Scientist: A tryptophan on a strand stands out in this site, near an arginine-rich helix. The target is a bacterial PadR-family transcription regulator, and the binder is an antibody Fv.

Target: MELRGHLDLMLLSSLRQLGSAHGYAIIVALRDGSDGVFDLPEGTVYPALHRLERAGLVNSDWDTSGARRRRVYRLTTDGTAALAAKQREWHAFAHGMRALIAPTASEGLA

Starting design: VH: QITLKESGPTLVKPTQTLTLTCTFSGFSLSEGEVDLSWIRQPPGKALEWLALIFGSEYISNNPSLKSRLTVTKDTSKNQVVLTMTNMDPVDTATYYCARFDYGTGESYWGQGTLVTVSS VL: DIQMTQSPSSLSTSVGDRVTITCRASQGIRNKLAWYQQKPGKAPKLLIYEASLSQSGVASRFSGSGSGTDFTFTISSLQPEDVATYFCQQYRRDPETFGQGTKLEIK

In silico complex, binder last:
């Protein structure tokens, strides 16, 4: 499945919904929230989270409250702004795709 | 057991291209939160970060050197290759490859290789 | 680029003394700071990461603290084997940058 163009949107959206999360929780949230359509491997998700962190869109910290030390991610102010921009791009893309692939005979064309 | 080793020429003439190979074992770049970095240290001077590969897909180069640096990988050979063009005597340094595992906080360094640039 | 200013550049002190080395970042780096020990002819050894977390197998006399722009590395009781150069590294933003180092010697 070709996901490259929208991976950042999916990750930033999941973090906004979760607030803060370790990487596996993000993977599960993507899978569950899409009814299995976005079943992404760790090898795709963790490098993207690292890229987003180096770009200043997310932050990570170690959480030592559990039995194992885990890296927890959350959005930055810049990450929230980037999410809004990506949502606008997605809306335009989805609108174009709907117009292209699902016209009905009963709608007539303007 | 995790190991890293740098290999390549130890003497390079000005204007030539340097190619260094980091051969590693005991991990895969496709695993989780693992990076591999190229770092150099001129004699008696501070360390300078050159490039980072994180996982299988992310590569970042030092922007002050970006026109001269290329980092590539060969996952079938467990190798990462640094190519640096137009070498100058100021590039004389010990070159290291190093790994940091973000999941465990572990750090591993190669022994380093001294590259001398002189005519 | 984020500049890392380390102080002092060199330090000579006695076995058993408390050693304090500081790093200041030109921009906030949160806790994305590491401390290294380097002995002559050897690769650097990571001691502290995330400003205050000890690497596995590192002696308890080594510690780090701080966040934002100001960071401190401490050796609580200097031992003879601690003679080395110590330096910090920020990894918050690319390019990663290093402090110039503190050369630690015993009187």
């Amino acid at each position: 499945m070709e996901l490259r163009g929208h991976l950042d949107l999916m990750l930033l959206s999941s973090l906004r919904q979760l607030g803060s999360a370790h990487g596996y929780a993000i993977i599960v949230a993507l899978r569950d929230g899409s009814d299995g359509v976005f079943d992404l491997p760790e090898g795709t998700v963790y490098p993207a989270l690292h890229r987003l962190e180096r770009a200043g869109l997310v932050n990570s910290d170690w959480d030592t409250s559990g039995a194992r030390r885990r890296r927890v991610y959350r959005l930055t102010t810049d990450g929230t702004a980037a999410l809004a921009a990506k949502q606008r791009e997605w809306h335009a893309f989805a609108h174009g795709m709907r117009a292209l692939i699902a016209p009905t005979a009963s709608e007539g064309l303007a | 057991q995790i190991t890293l080793k740098e290999s390549g020429p130890t003497l390079v003439k000005p204007t030539q291209t340097l190619t260094l190979t980091c051969t590693f074992s005991g991990f895969s770049l496709s695993e989780g939160e693992v990076d591999l970095s190229w770092i150099r240290q001129p004699p008696g001077k501070a360390l300078e970060w050159l490039a980072l590969i994180f996982g299988s897909e992310y590569i970042s180069n030092n922007p002050s050197l970006k026109s001269r640096l290329t980092v590539t990988k060969d996952t079938s050979k467990n190798q990462v290759v640094l190519t640096m063009t137009n070498m100058d005597p100021v590039d004389t340094a010990t070159y290291y490859c190093a790994r940091f595992d973000y999941g465990t906080g572990e750090s591993y360094w190669g022994q380093g290789t001294l590259v001398t640039v002189s005519s | 680029d984020i500049q890392m200013t380390q102080s002092p550049s060199s330090l000579s002190t006695s076995v058993g003394d408390r050693v304090t080395i500081t790093c200041r970042a030109s921009q906030g780096i949160r806790n994305k700071l590491a401390w290294y020990q380097q002995k002559p002819g050897k690769a650097p050894k990571l001691l502290i990461y995330e400003a205050s977390l000890s690497q596995s197998g590192v002696a308890s006399r080594f510690s780090g603290s701080g966040s934002g722009t100001d960071f401190t590395f401490t050796i609580s009781s200097l031992q003879p084997e601690d003679v080395a150069t110590y330096f910090c590294q920020q990894y918050r933003r690319d390019p990663e940058t290093f402090g110039q180092g503190t050369k630690l010697e015993i009187k």

How should I read the results?

Colleague: Every structure and binding effect here is computed rather than measured. Numbering is sequential along each chain. H: and L: mark the antibody's heavy and light chains, and target residues have no prefix.

Scientist: A candidate changes H:Tyr102 to Ile and L:Glu96 to Arg. The tyrosine lies against His50 and Arg71 and hydrogen-bonds to Arg54, with which the glutamate forms a salt bridge. What happens?

Colleague: Predicted binding is reduced, so the starting design remains the baseline. No reliable pose emerges. An arginine facing Arg54 may be repelled, though losing the ring could also matter.

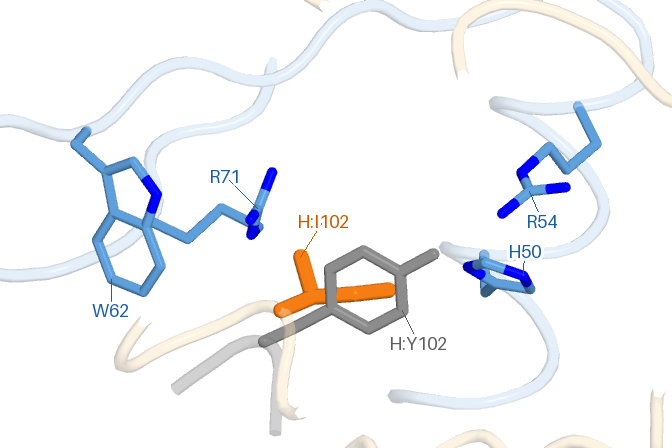
H:Tyr102 to Ile is overlaid on the earlier pose near His50, Arg54 and Arg71, with the old side chain gray, the new orange and target residues blue. The close-ups each come from a single predicted structure, whose polar contacts are dashed; a bond that most other predictions lack is treated as absent in the text.

Scientist: What about H:Asp35 to Tyr with L:Arg92 to Lys? The aspartate has no stable contact, and the arginine hydrogen-bonds to Asn59.

Colleague: That ranks better and becomes the baseline. L:Lys92 keeps the bond, and H:Tyr35 grazes His50 and Arg54. H:Tyr102 trades its Arg54 bond for bonds to Glu53, Ser60 and Arg71, while salt bridges from H:Glu33 to Arg71 and L:Lys32 to Asp61 disappear. The new ring may reseat its neighbours, but neither mutation is isolated.

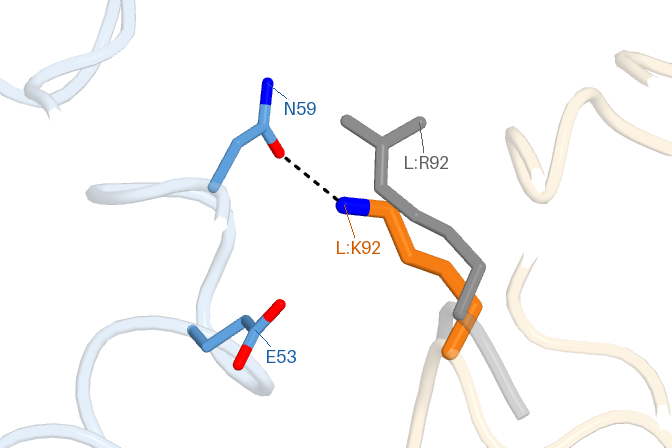
L:Arg92 to Lys is shown with Glu53 and Asn59.

Scientist: Take H:Tyr102 to Leu, replacing the residue making those bonds, with L:Asp94 to Ala, replacing a salt-bridge partner of Arg54.

Colleague: It ranks far worse, and its placement is uncertain. Neither new side chain can make polar contacts, which probably explains the drop.

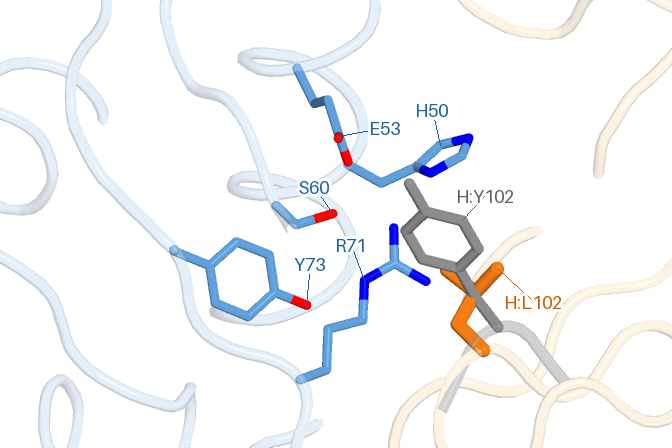
H:Tyr102 to Leu appears among Glu53, Ser60 and Arg71.

Scientist: And H:Leu52 to Phe with H:Gly103 to Pro? The leucine brushes His50 and Arg54, while the glycine's backbone, in CDR-H3, hydrogen-bonds to Trp62.

Colleague: Predicted binding is reduced, with no dependable pose. Proline may distort the loop, or phenylalanine may crowd the helix.

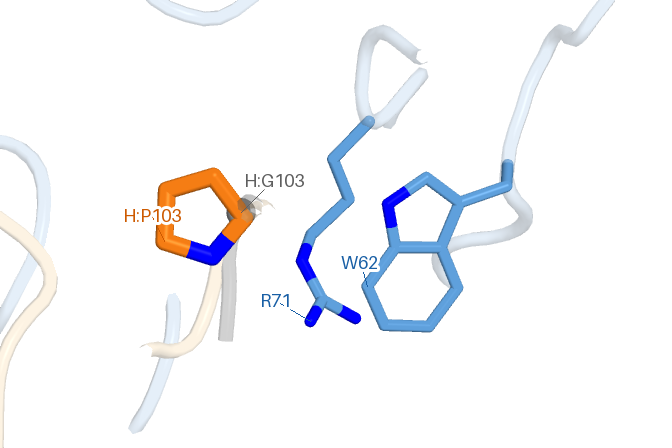
H:Gly103 to Pro is drawn beside Trp62 and Arg71.

Scientist: In CDR-L1, consider L:Arg30 to Thr and L:Lys32 to Leu. Both old residues bond to Ser60's backbone, and the arginine also meets Asn59 and pairs with Asp61.

Colleague: This candidate ranks worse and cannot be placed with confidence. It removes like charges near Arg74 and Arg71, but the polar contacts presumably matter more.

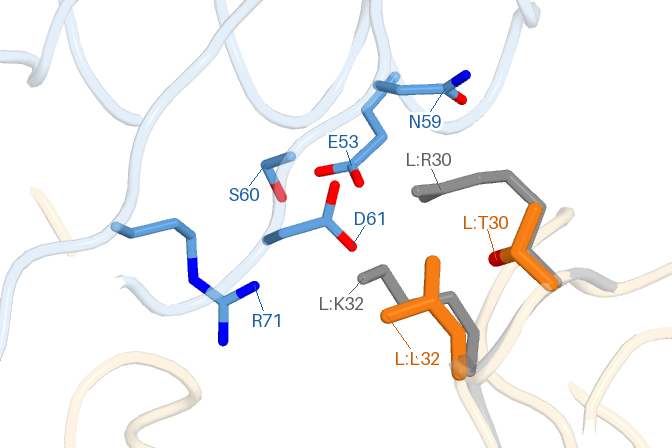
L:Arg30 to Thr and L:Lys32 to Leu are overlaid on the earlier pose near Asn59, Ser60 and Asp61.

Scientist: How do H:Gly32 to Arg and H:Gly105 to Asn fare? The former glycine skims Glu42 and Tyr46, the latter Trp62.

Colleague: Predicted binding is improved, and both are carried forward. H:Asn105 rests against Trp62, while H:Arg32 finds no steady partner. H:Glu57 gains contacts with Pro47 and Arg51, including a salt bridge, although H:Tyr102 loses its Glu53 and Ser60 bonds. Covering the tryptophan may help.

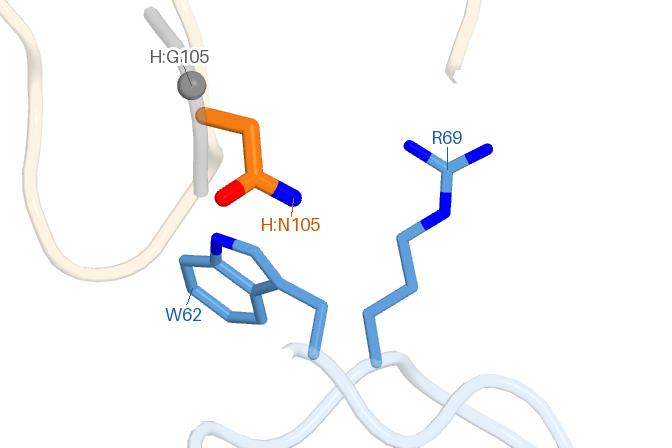
H:Gly105 to Asn is shown with Trp62 and Arg69.

Scientist: What does H:Asn105 to Gly do alone, removing that side chain from Trp62?

Colleague: It ranks worse, so the asparagine stays. Glycine makes no lasting contact, and H:Glu57 loses its gains, although H:Arg32 now pairs with Glu42. The asparagine therefore contributes, perhaps by steadying the whole pose.

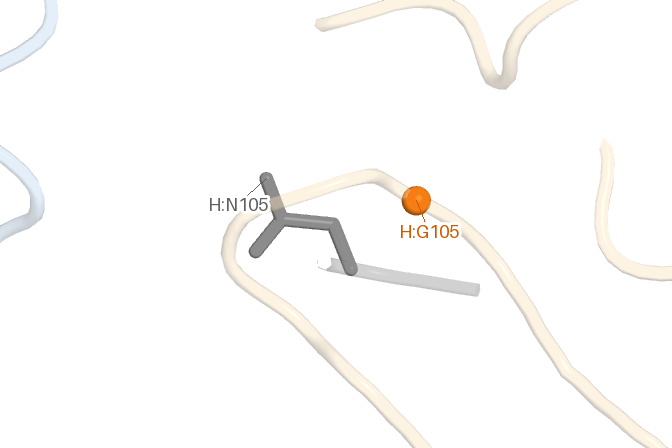
H:Asn105 to Gly is shown with the old binder overlaid on the new pose.

Scientist: Consider H:Glu57 to Asp and L:Glu96 to Tyr. H:Glu57 pairs with Arg4 and Arg51 and lies against Pro47 and Ala48, while L:Glu96 pairs with Arg54.

Colleague: Predicted binding is greatly reduced, and no trustworthy pose results. Aspartate may be too short to reach its partners, and tyrosine cannot balance Arg54's charge.

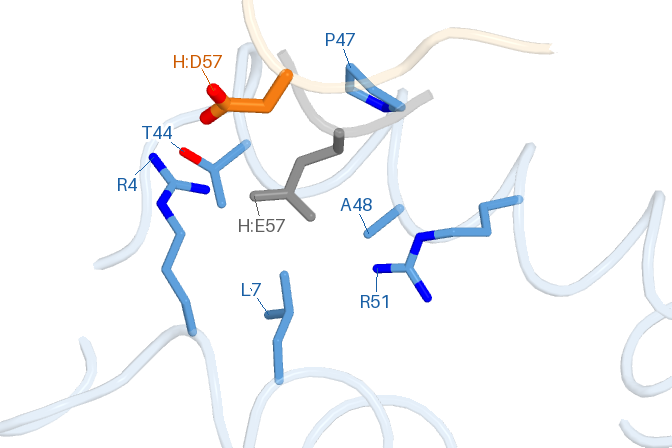
H:Glu57 to Asp is overlaid on the earlier pose near Arg4, Pro47 and Arg51.

Scientist: What about L:Tyr49 to Met? This framework tyrosine touches Trp62 and hydrogen-bonds to Arg69.

Colleague: It ranks better and joins the baseline. Methionine has no steady target contact, but H:Asn105 gains a bond to Arg71 and L:Arg30 one to Ser60's backbone. H:Tyr102 loses its Tyr46 contact and an Arg71 bond. The benefit seems indirect, and the contacts don't fully explain it.

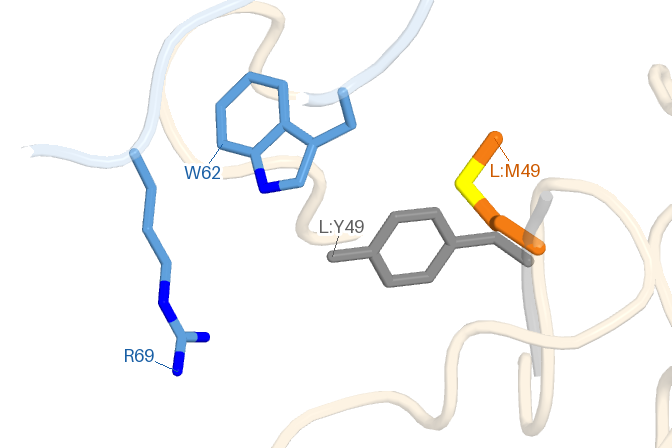
L:Tyr49 to Met appears beside Trp62 and Arg69.

Scientist: And H:Ser56 to Glu with H:Tyr102 to Trp? The serine just reaches Arg4, and the tyrosine now lies against Arg71 and bonds to Tyr73.

Colleague: Predicted binding is essentially unchanged, so neither is kept. H:Glu56 only grazes Arg4. H:Trp102 contacts Tyr46, His50 and Arg71 and retains a Tyr73 bond, suggesting that another hydrogen-bonding aromatic can serve.

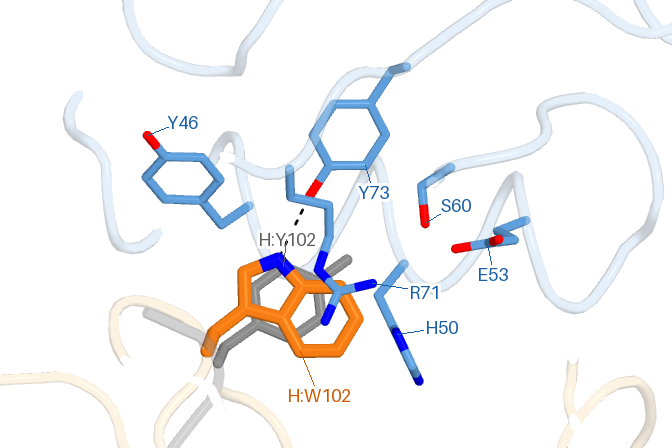
H:Tyr102 to Trp is drawn among Tyr46, His50, Arg71 and Tyr73.

Scientist: Take H:Gly103 to Phe and L:Asn31 to His. The glycine now only brushes Trp62, and the asparagine hydrogen-bonds to Asp61.

Colleague: Predicted binding is improved, making this the baseline. H:Phe103 settles against Tyr46, L:His31 keeps the Asp61 bond, and H:Tyr102 gains Tyr46 packing and a backbone bond to Arg71. Clustering rings around Tyr46 plausibly helps, though either mutation could contribute.

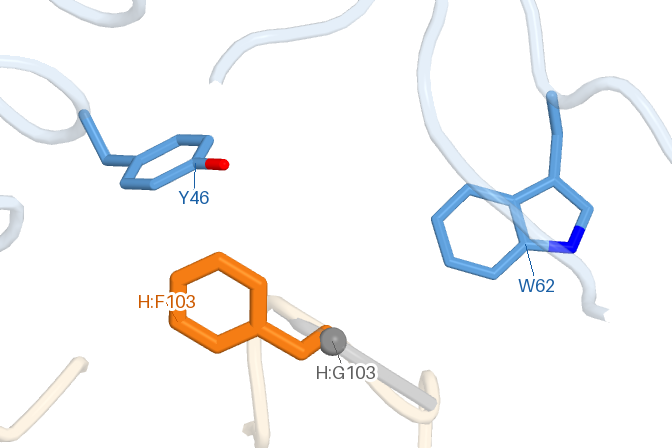
H:Gly103 to Phe is shown with Tyr46 and Trp62.

Scientist: What of L:Ser54 to Asp, where the CDR-L2 serine lightly touches Arg69?

Colleague: It ranks about the same and is not retained. Aspartate forms no stable contact, so its charge apparently goes unused.

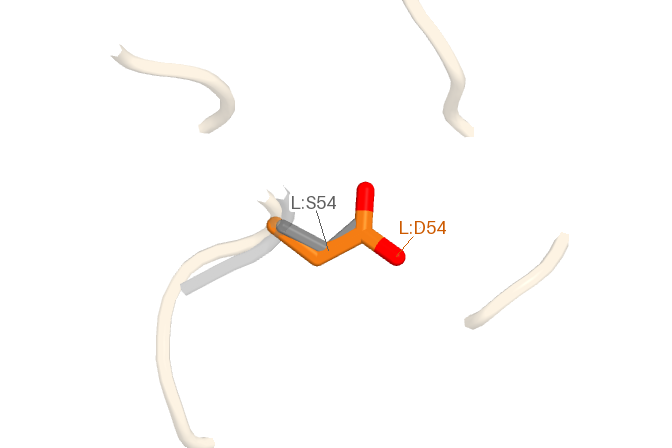
L:Ser54 to Asp is seen close up.

Scientist: How about H:Arg32 to Gly with H:Phe103 to Gly? The arginine lacks a steady partner, and the phenylalanine leans on Tyr46.

Colleague: That ranks far worse. H:Gly32 only skims the area around Tyr46, and H:Gly103 skims Trp62. Lost ring packing is the likelier cause, though this pair alone cannot establish it.

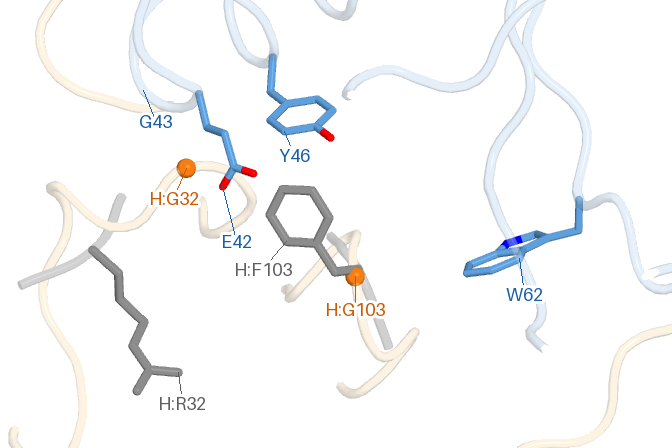
H:Phe103 to Gly and H:Arg32 to Gly appear with Glu42, Tyr46 and Trp62.

Scientist: And L:His31 to Asn with L:Leu53 to Phe? The histidine bonds to Asp61, and the leucine rests on Trp62.

Colleague: Predicted binding is sharply reduced. L:Phe53 still meets Trp62, but L:Asn31 scarcely reaches Asp61, and L:Lys32 loses a Ser60 bond. A loosened hold on this strand may be responsible.

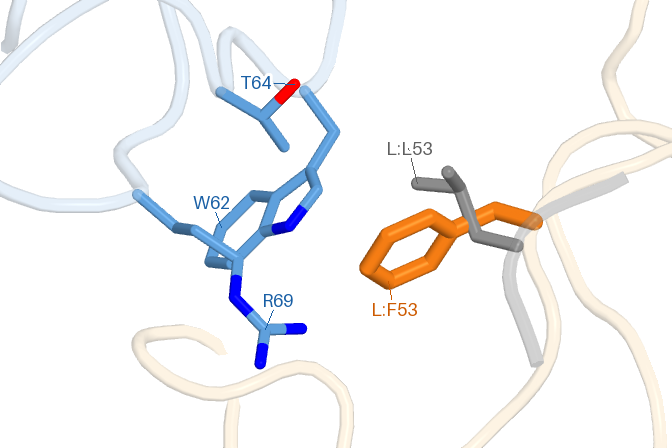
L:Leu53 to Phe is drawn with Trp62, Thr64 and Arg69.

Scientist: Suppose H:Arg32 to Gly accompanies L:Leu53 to Phe, replacing the unpartnered arginine and the leucine on Trp62.

Colleague: Predicted binding is roughly unchanged, and the baseline stands. Glycine has no steady contact, and phenylalanine maintains the Trp62 packing. Unless their effects cancel, both are tolerated, which points to losing H:Phe103 and L:His31 as the causes of the preceding drops.

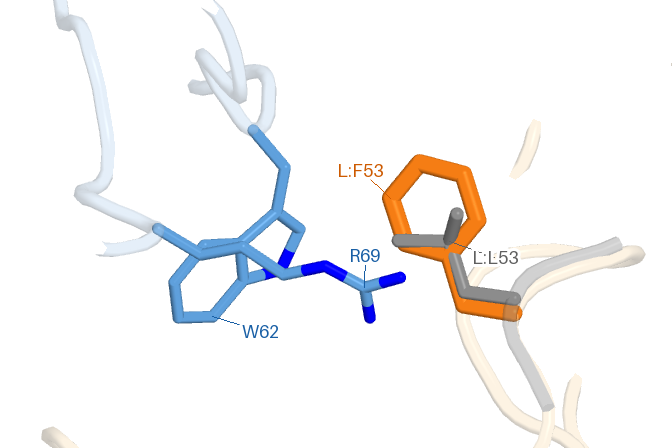
L:Leu53 to Phe is shown beside Trp62 and Arg69.

Scientist: What about H:Tyr102 to Phe with L:Arg30 to Asn? The tyrosine contacts Tyr46, His50 and Arg71 and bonds to Tyr73. The arginine touches Asn59 and pairs with Asp61.

Colleague: This candidate ranks far worse, with no reliable pose. Losing the hydroxyl, the salt bridge or both could account for it.

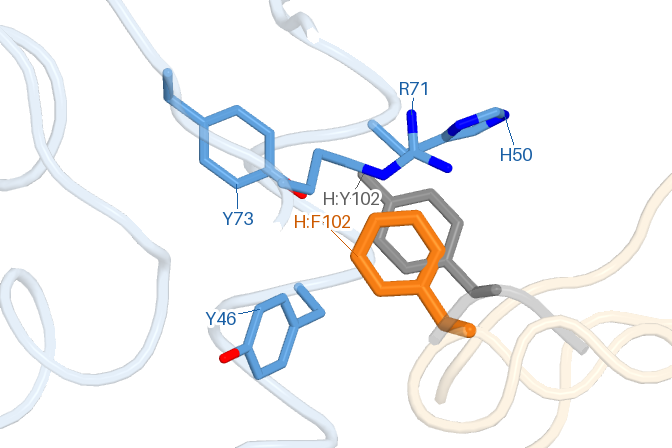
H:Tyr102 to Phe appears among Tyr46, His50, Arg71 and Tyr73.

Scientist: Which design is best overall?

Colleague: The baseline carrying H:Arg32, H:Tyr35, H:Phe103, H:Asn105, L:His31, L:Met49 and L:Lys92, which ranks far better than the start.

Final design: VH: QITLKESGPTLVKPTQTLTLTCTFSGFSLSEREVYLSWIRQPPGKALEWLALIFGSEYISNNPSLKSRLTVTKDTSKNQVVLTMTNMDPVDTATYYCARFDYFTNESYWGQGTLVTVSS VL: DIQMTQSPSSLSTSVGDRVTITCRASQGIRHKLAWYQQKPGKAPKLLIMEASLSQSGVASRFSGSGSGTDFTFTISSLQPEDVATYFCQQYKRDPETFGQGTKLEIK

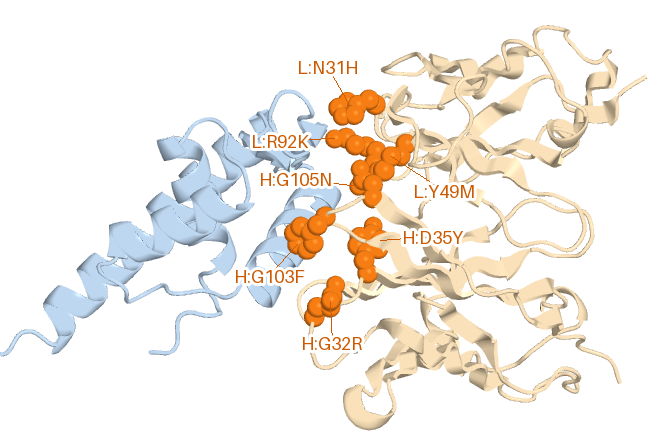
The whole final complex shows the target in pale blue and the binder in pale orange, with side chains differing from the start as orange spheres.

Scientist: What does this target want from a binder?

Colleague: Along the helix, the predictions favor aromatic rings around Tyr46 and His50, supplied by H:Tyr35, H:Phe54, H:Tyr58, H:Phe103 and H:Tyr102, the last also bonding to Tyr73. They favor acids facing the helix's arginines: H:Glu57 for Arg51, and L:Asp94 and L:Glu96 for Arg54. Along the strand from Asn59 to Asp61, they favor hydrogen-bond donors, namely L:Arg30, L:His31, L:Lys32 and L:Lys92, with H:Asn105 and a hydrophobic residue such as L:Leu53 covering Trp62.

They disfavor stripping those charges, shortening H:Glu57, putting glycine or proline at H:103, returning H:105 to glycine, or giving H:102 a side chain that cannot hydrogen-bond. Most of these warnings come from paired mutations, so each residue's share remains uncertain.